# Designing a nanobody against Drosophila acylphosphatase

The target was Drosophila acylphosphatase, possibly a single domain of it: MSSQIKKSKTTTKKLVKSSPKAQLPKAAAQNQIFSCQFEVFGHVQGVFFRKHTQKKAIELGITGWCMNTTQGTVQGMLEGSLDQMTDMKYWLQHKGSPRSVIEKAVFSENEPLPINNFKMFSIRR

The starting nanobody was: EVQLVESGGGLVQPGGSLRLSCAASGRIFSDAVMAWYRQAPGKGRELVAGINANGDTQYADSVKGRFTISRDNAKNTLYLQMNSLRPEDTAVYYCVAFVLIDLPDSNGLLLYIKYWGQGTLVTVSS

The predicted pose of the binder on its target:
């Protein structure tokens, strides 16, 4: 069974020269949930990275989870709207916890999901 | 591998009701996000309703109040109760499972894999 080719329906407002048309995107398109996996490399264990990740996710409305790996990274899953995902990914790439040093963060493609599967953002062991 | 088989489609008058069923194989059904999508002739597939492992649901605006998604984990079966059917509900209805799997060559990454049924036709016409 082959995977579906994904098309995220992101409605972009477009102004036309002679007749600007400002129309709110339909609620369903605005509420589209995506899932995405991540792994963050660097000095990210023993520096409260998972706790700060949870705090940021809750702030943004992202659900999912994160955990330390045996390879010294932090990995997890994000569920949220495209805007929420953009903000969360930026934080994972460039901010992190105060004592962390992020070398890189990698992400899977955003995959449409009909509904959040996780009720909150949890820390897994 | 997950297999999905829909049933319960058919011809119905406007205002009528149908109940769609989707039999799923595999022990991972209870952990899956399940959904019904539909595709009207000449149109793309659209989400009709979704239900997560915790039983939370969501519906397209066009079907809210008329359709109810539910799951019976003991029977590995997903349902869509469709009431007050309208001609614009005419479509092929697909059962879809979003299953979180561990890819063997991905260093422990988990991905949602989508499994689609073959579809069941619903026709709402006088």
């Amino acid at each position: 069974m082959s995977s579906q080719i994904k098309k995220s329906k992101t409605t972009t407002k477009k102004l036309v020269k002679s007749s600007p048309k400002a129309q709110l995107p339909k609620a369903a398109a605005q509420n589209q949930i995506f899932s995405c996996q991540f792994e963050v490399f660097g000095h990210v264990q023993g520096v409260f990275f998972r706790k700060h990740t949870q705090k940021k996710a809750i702030e943004l409305g992202i659900t999912g989870w994160c955990m330390n790996t045996t390879q010294g990274t932090v990995q997890g899953m994000l569920e949220g709207s495209l805007d929420q995902m953009t903000d969360m990914k930026y934080w994972l790439q460039h901010k992190g916890s105060p004592r962390s040093v992020i070398e890189k963060a990698v992400f899977s493609e955003n995959e449409p999901l009909p509904i959040n599967n996780f009720k909150m953002f949890s820390i897994r062991r | 591998e997950v297999q999905l088989v829909e049933s319960g489609g058919g011809l119905v008058q406007p205002g009528g009701s149908l109940r769609l069923s989707c039999a799923a194989s595999g022990r991972i059904f209870s952990d899956a996000v399940m959904a019904w999508y539909r595709q009207a002739p000449g149109k793309g597939r659209e989400l009709v309703a979704g239900i997560n492992a915790n039983g939370d649901t969501q519906y397209a605006d066009s079907v809210k109040g008329r359709f109810t998604i539910s799951r019976d984990n003991a029977k590995n079966t997903l349902y869509l109760q469709m009431n007050s059917l309208r001609p614009e509900d005419t479509a092929v209805y697909y059962c879809v499972a979003f299953v979180l799997i561990d890819l063997p060559d991905s260093n422990g990454l988990l991905l949602y894999i989508k499994y689609w049924g073959q579809g069941t036709l619903v026709t709402v016409s006088s």

Residues are numbered sequentially along each chain, not by an antibody scheme. Every structure and binding effect described here was computed rather than measured.

The starting site joined a target loop, around P114 to K119, with neighboring strands. The binder's V33 and A35 (CDR1), L47 (framework) and F98 (CDR3) surrounded target P114, while CDR2 lay along the rest of that loop. On the strands, the binder's L100 rested against M77, its L110 met Q37 and W65, and its Y112 hydrogen-bonded to E79.

1. V33L+N54R+N107G was predicted to strengthen binding and became the best design so far. The longer binder L33 kept target P114 and N117 and also reached L113. Binder R54 stayed against target K119 and added a hydrogen bond to the N117 backbone, while position 107 still only grazed target Q75. Greater reach at 33 and 54 plausibly helped, but the pose shifted and no replacement was tested alone.

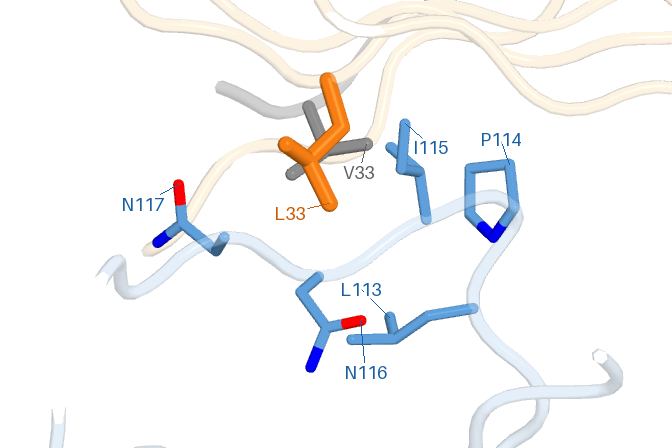
V33L beside target L113, P114 and N117, with the old side chain gray, the new one orange and target residues blue. Only one of the repeated predictions is pictured each time, with dashes for its possible hydrogen bonds; the text goes by what most predictions agree on, which may be fewer bonds.

2. G50K+G108R+Y112T+K114R ranked far worse and was dropped. No reliable pose emerged, leaving only the old contacts to interpret. Binder Y112 had lain against target S35 and L113 and hydrogen-bonded to E79 and N117, a span threonine probably could not cover. Binder G50 had sat close to target P114 and I115, where lysine may have lacked room.

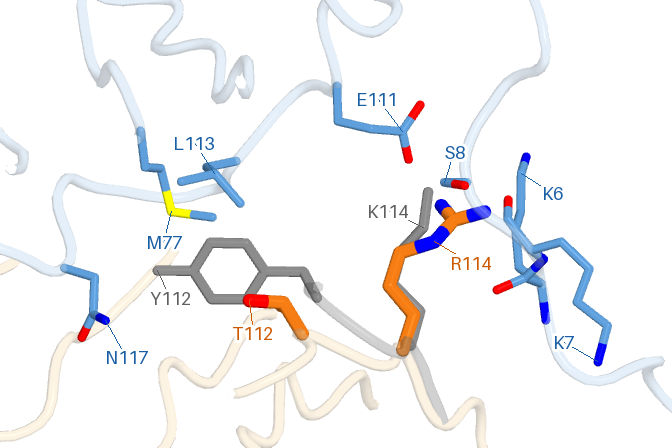
Y112T and K114R, overlaid on the earlier pose, near target M77, E111, L113 and N117.

3. With G50E+R54T+F98M+L110F, the modelled interaction became much weaker, and nothing was kept. The binder could not be placed with confidence. The replacements put a charge beside target P114, removed the aromatic ring that had covered L113 and P114, shortened the side chain reaching N117, and added bulk against W65. Any of these could have contributed.

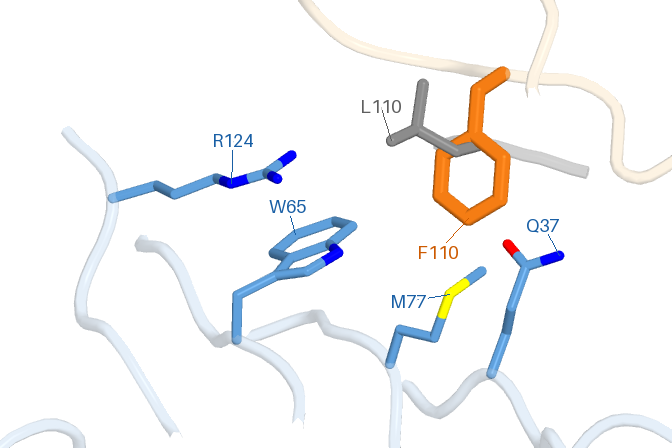
L110F, overlaid on the earlier pose, with target Q37, W65, M77 and R124.

4. L100I+S106T was computed to be favorable and was carried forward. Binder I100 gave up leucine's contact with target M77, and T106 only brushed the target. As the pose shifted, however, binder L109 settled against target W65 and M77, and the G107 backbone hydrogen-bonded to target R124, although Y112 left target S35. The benefit seemed indirect, with a repositioned CDR3 bringing leucine onto a hydrophobic patch.

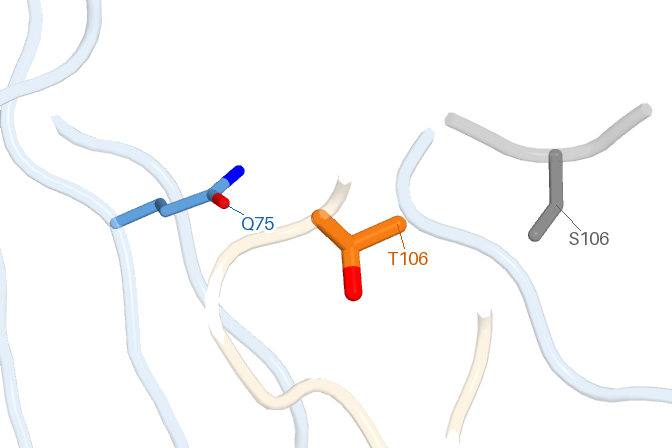
S106T near target Q75, with the old binder overlaid on the new pose.

5. Q58N+G108S+L109F+L111V was expected to hurt binding and was set aside. The shorter binder N58 hydrogen-bonded to the backbone of target P114 instead of N31. Binder S108 lost glycine's backbone bond to target W65, F109 traded target W65 and M77 for Q75, and V111 lost target S3. Binder L110 also left target M77 and F118, suggesting that CDR3 fitted the hydrophobic patch less well.

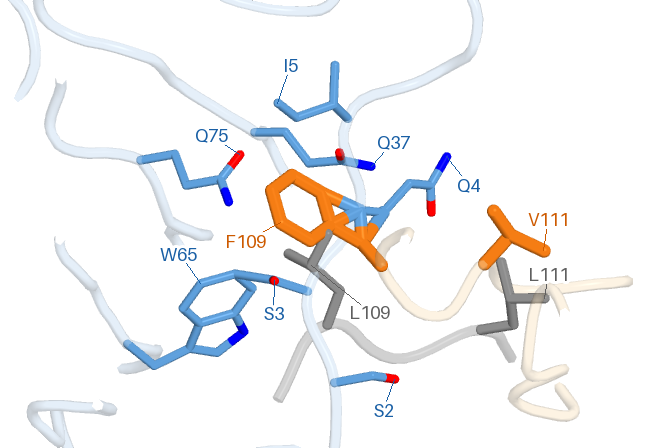
L109F and L111V with target S3, Q37, W65 and Q75.

6. L33I+A53T+Q58K was predicted to weaken binding greatly, so the best design so far stood. Binder K58 preserved glutamine's contacts and T53 hardly reached the target, but I33 lost target L113. Isoleucine branches nearer the backbone than leucine and may have fitted differently. In the shifted pose, binder L109 also left target W65 and M77, though L110 picked up W65, and G107 lost its bond to target R124.

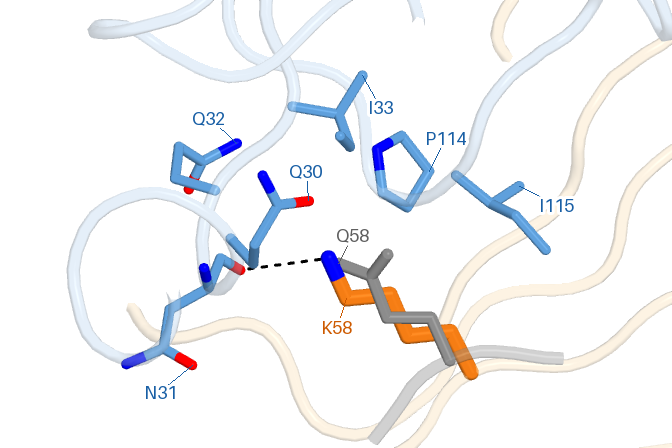
Q58K among target N31, I33, P114 and I115.

7. G50V+T57F+Q58F+Y112L ranked much worse and was discarded. It yielded no trustworthy pose. Phenylalanine and leucine could not supply the side-chain hydrogen bonds that binder Q58 had made to target N31, or Y112 to target E79 and N117. Extra bulk at binder positions 50 and 57 may also have crowded target I115.

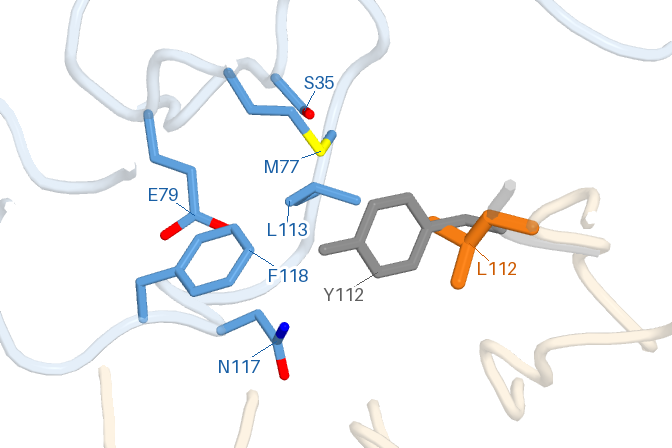
Y112L, overlaid on the earlier pose, with target S35, E79, L113 and N117.

8. G50W+R54P+Q58M+G107F was computed to be highly unfavorable and was not kept. Its placement was uncertain. Tryptophan probably overfilled the space beside target P114 and I115, while proline and methionine removed the binder groups that had bonded to the backbones of target N117 and N31. Phenylalanine may also have distorted CDR3 near target R124.

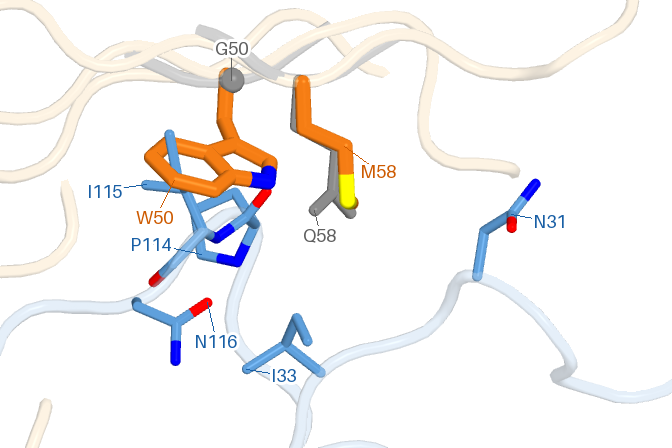
Q58M and G50W, overlaid on the earlier pose, near target N31, P114 and I115.

9. I51M+A53T+L103S+K114P made the modelled interaction stronger, giving a new best design so far. Binder M51 only skimmed target I115, as isoleucine had, and the other replaced residues made no lasting target contact. The pose moved, with binder Y112 regaining target S35 and F98 losing target L113. These contacts did not explain the gain. The binder's new P114, distinct from target P114, may have restrained the base of CDR3.

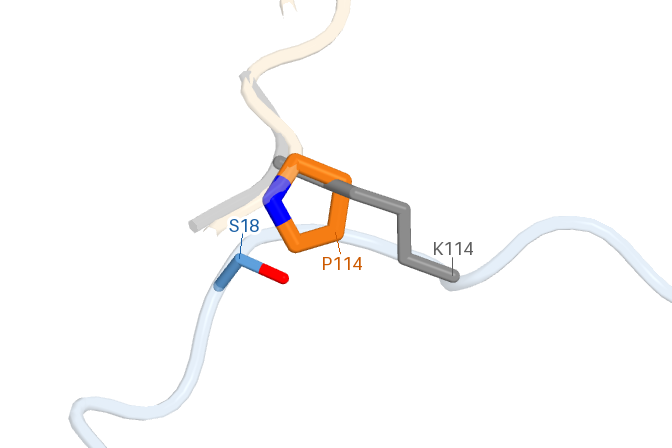
Binder K114P near target S18, with the old binder overlaid on the new pose.

10. D31T+D56P+F98R+D105S was expected to hurt binding severely and was dropped. No dependable pose was found. The replaced aspartates had made little or no target contact, whereas binder F98 had rested on target P114. Aromatic rings pack well against proline, so introducing a charged arginine there was the likeliest cause, although P56 could also have bent CDR2.

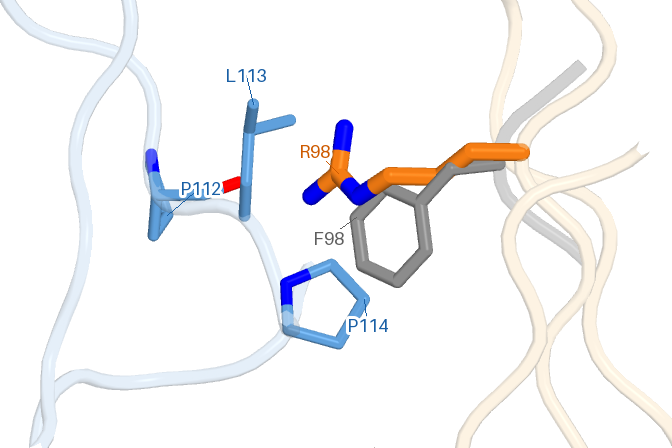
F98R, overlaid on the earlier pose, beside target P112, L113 and P114.

11. I100L+D102P ranked far below the best design so far and was set aside. Binder L100 recovered target M77, while P102 stayed off the target. Binder N52 and T53 gained contacts with target N117, but L33 and Q58 lost their hold on target P114, and D61 its hydrogen bond to target N31. Leucine had been tolerated at 100 earlier, so backbone strain from proline was a plausible, unproven cause.

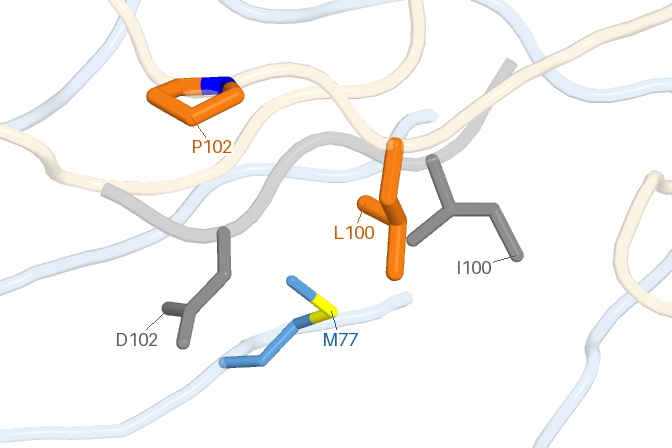
I100L and D102P with target M77, the old binder overlaid on the new pose.

12. For D31Y+D102N+P114F, predicted binding was much weaker, and nothing was retained. Binder Y31 and N102 made no persistent contact, while F114 found target V16. The pose shifted, giving binder L110 and Y112 new contacts but pulling L109 off target Q37 and W65 and breaking the Q58 bond to target P114. The added contacts apparently did not make up for those lost.

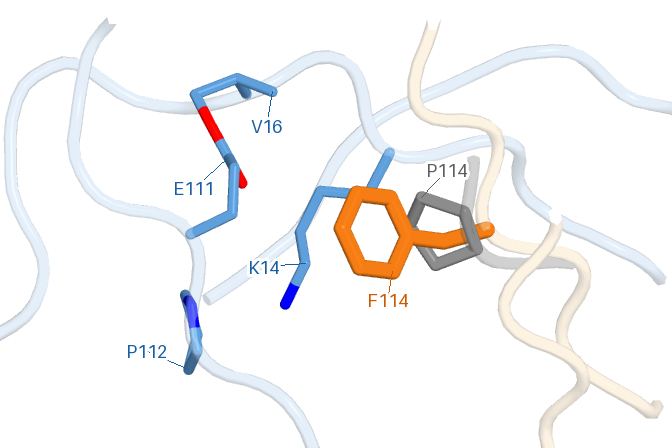
Binder P114F near target K14, V16, E111 and P112, with the old binder overlaid on the new pose.

13. G50Q+I100Q+I101Y+D102Q was computed to be strongly unfavorable and was discarded. As in every earlier design replacing binder G50, no convincing pose resulted. That pattern suggested that target P114 and I115 needed the space glycine left open, though the consecutive CDR3 replacements could also have reshaped the binder.

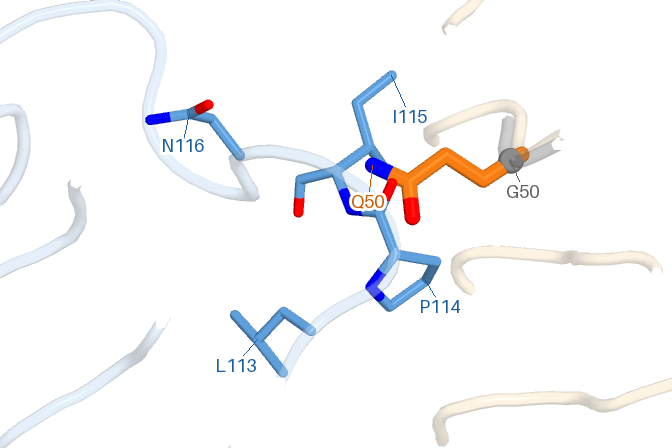
G50Q, overlaid on the earlier pose, beside target L113 to N116.

14. R54G+F98Y+I101V+L109F sharply weakened the modelled interaction and was not carried forward. Binder G54 lost arginine's contacts with target N117 and K119. Binder F109 kept target Q37 but left W65 and M77 for F38 and V106 to S108, while binder L110 also lost M77. Binder Y98 still covered target P114, and V101 remained away from the target. As in design 5, phenylalanine at 109 seemed a poor fit for leucine's patch.

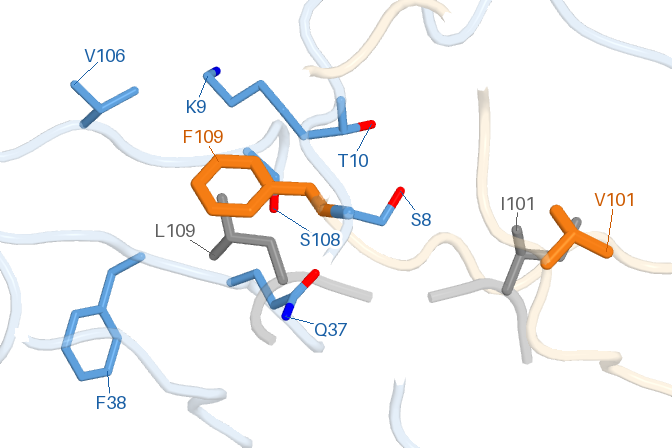
L109F and I101V with target Q37, F38, V106 and S108, the old binder overlaid on the new pose.

15. G107S+G108S+L111V ranked far worse and was dropped. These binder positions touched the target lightly at most, before and after, so local contacts explained little. The pose shifted, and binder Q58 lost its bond to the target P114 backbone. Glycine permits backbone angles that serine disfavors, and CDR3 may have needed that freedom.

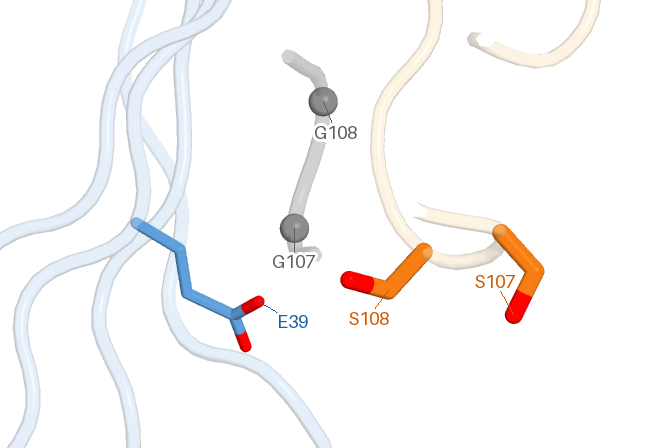
G108S and G107S near target E39, with the old binder overlaid on the new pose.

Design 9 was the best overall and ranked far better than the start, with a confidently predicted interface. It carried V33L+I51M+A53T+N54R+L100I+L103S+S106T+N107G+K114P.

Its sequence was: EVQLVESGGGLVQPGGSLRLSCAASGRIFSDALMAWYRQAPGKGRELVAGMNTRGDTQYADSVKGRFTISRDNAKNTLYLQMNSLRPEDTAVYYCVAFVIIDSPDTGGLLLYIPYWGQGTLVTVSS

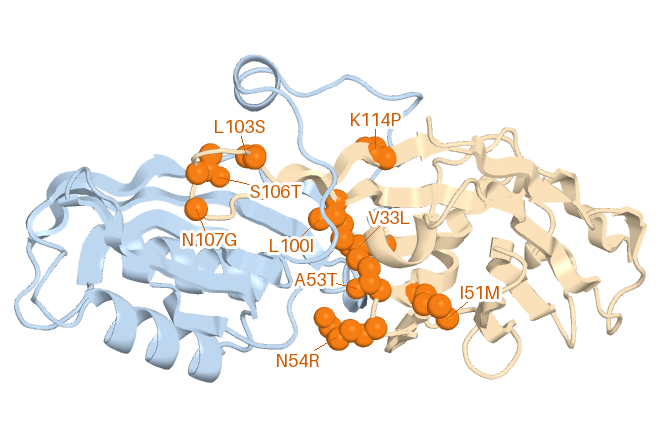
The final complex, with the target pale blue, the binder pale orange and side chains that differ from the start as orange spheres.

On this target, the predictions favored a hydrophobic cradle for target P114, built from binder L33, A35, L47 and aromatic F98. Beside it, they favored polar side chains able to reach the target backbone: binder N52 to N116, R54 to N117, and Q58 to N31 and P114. On the strands, they favored leucines at binder 109 and 110 across target Q37, W65 and M77, and tyrosine at 112, which combined ring packing on target L113 with hydrogen bonds to E79 and N117.

The predictions argued against replacing binder G50, G107 or G108, putting phenylalanine at 109, charging position 98 or shrinking Y112. Because replacements always came in groups, each of these preferences remained an inference.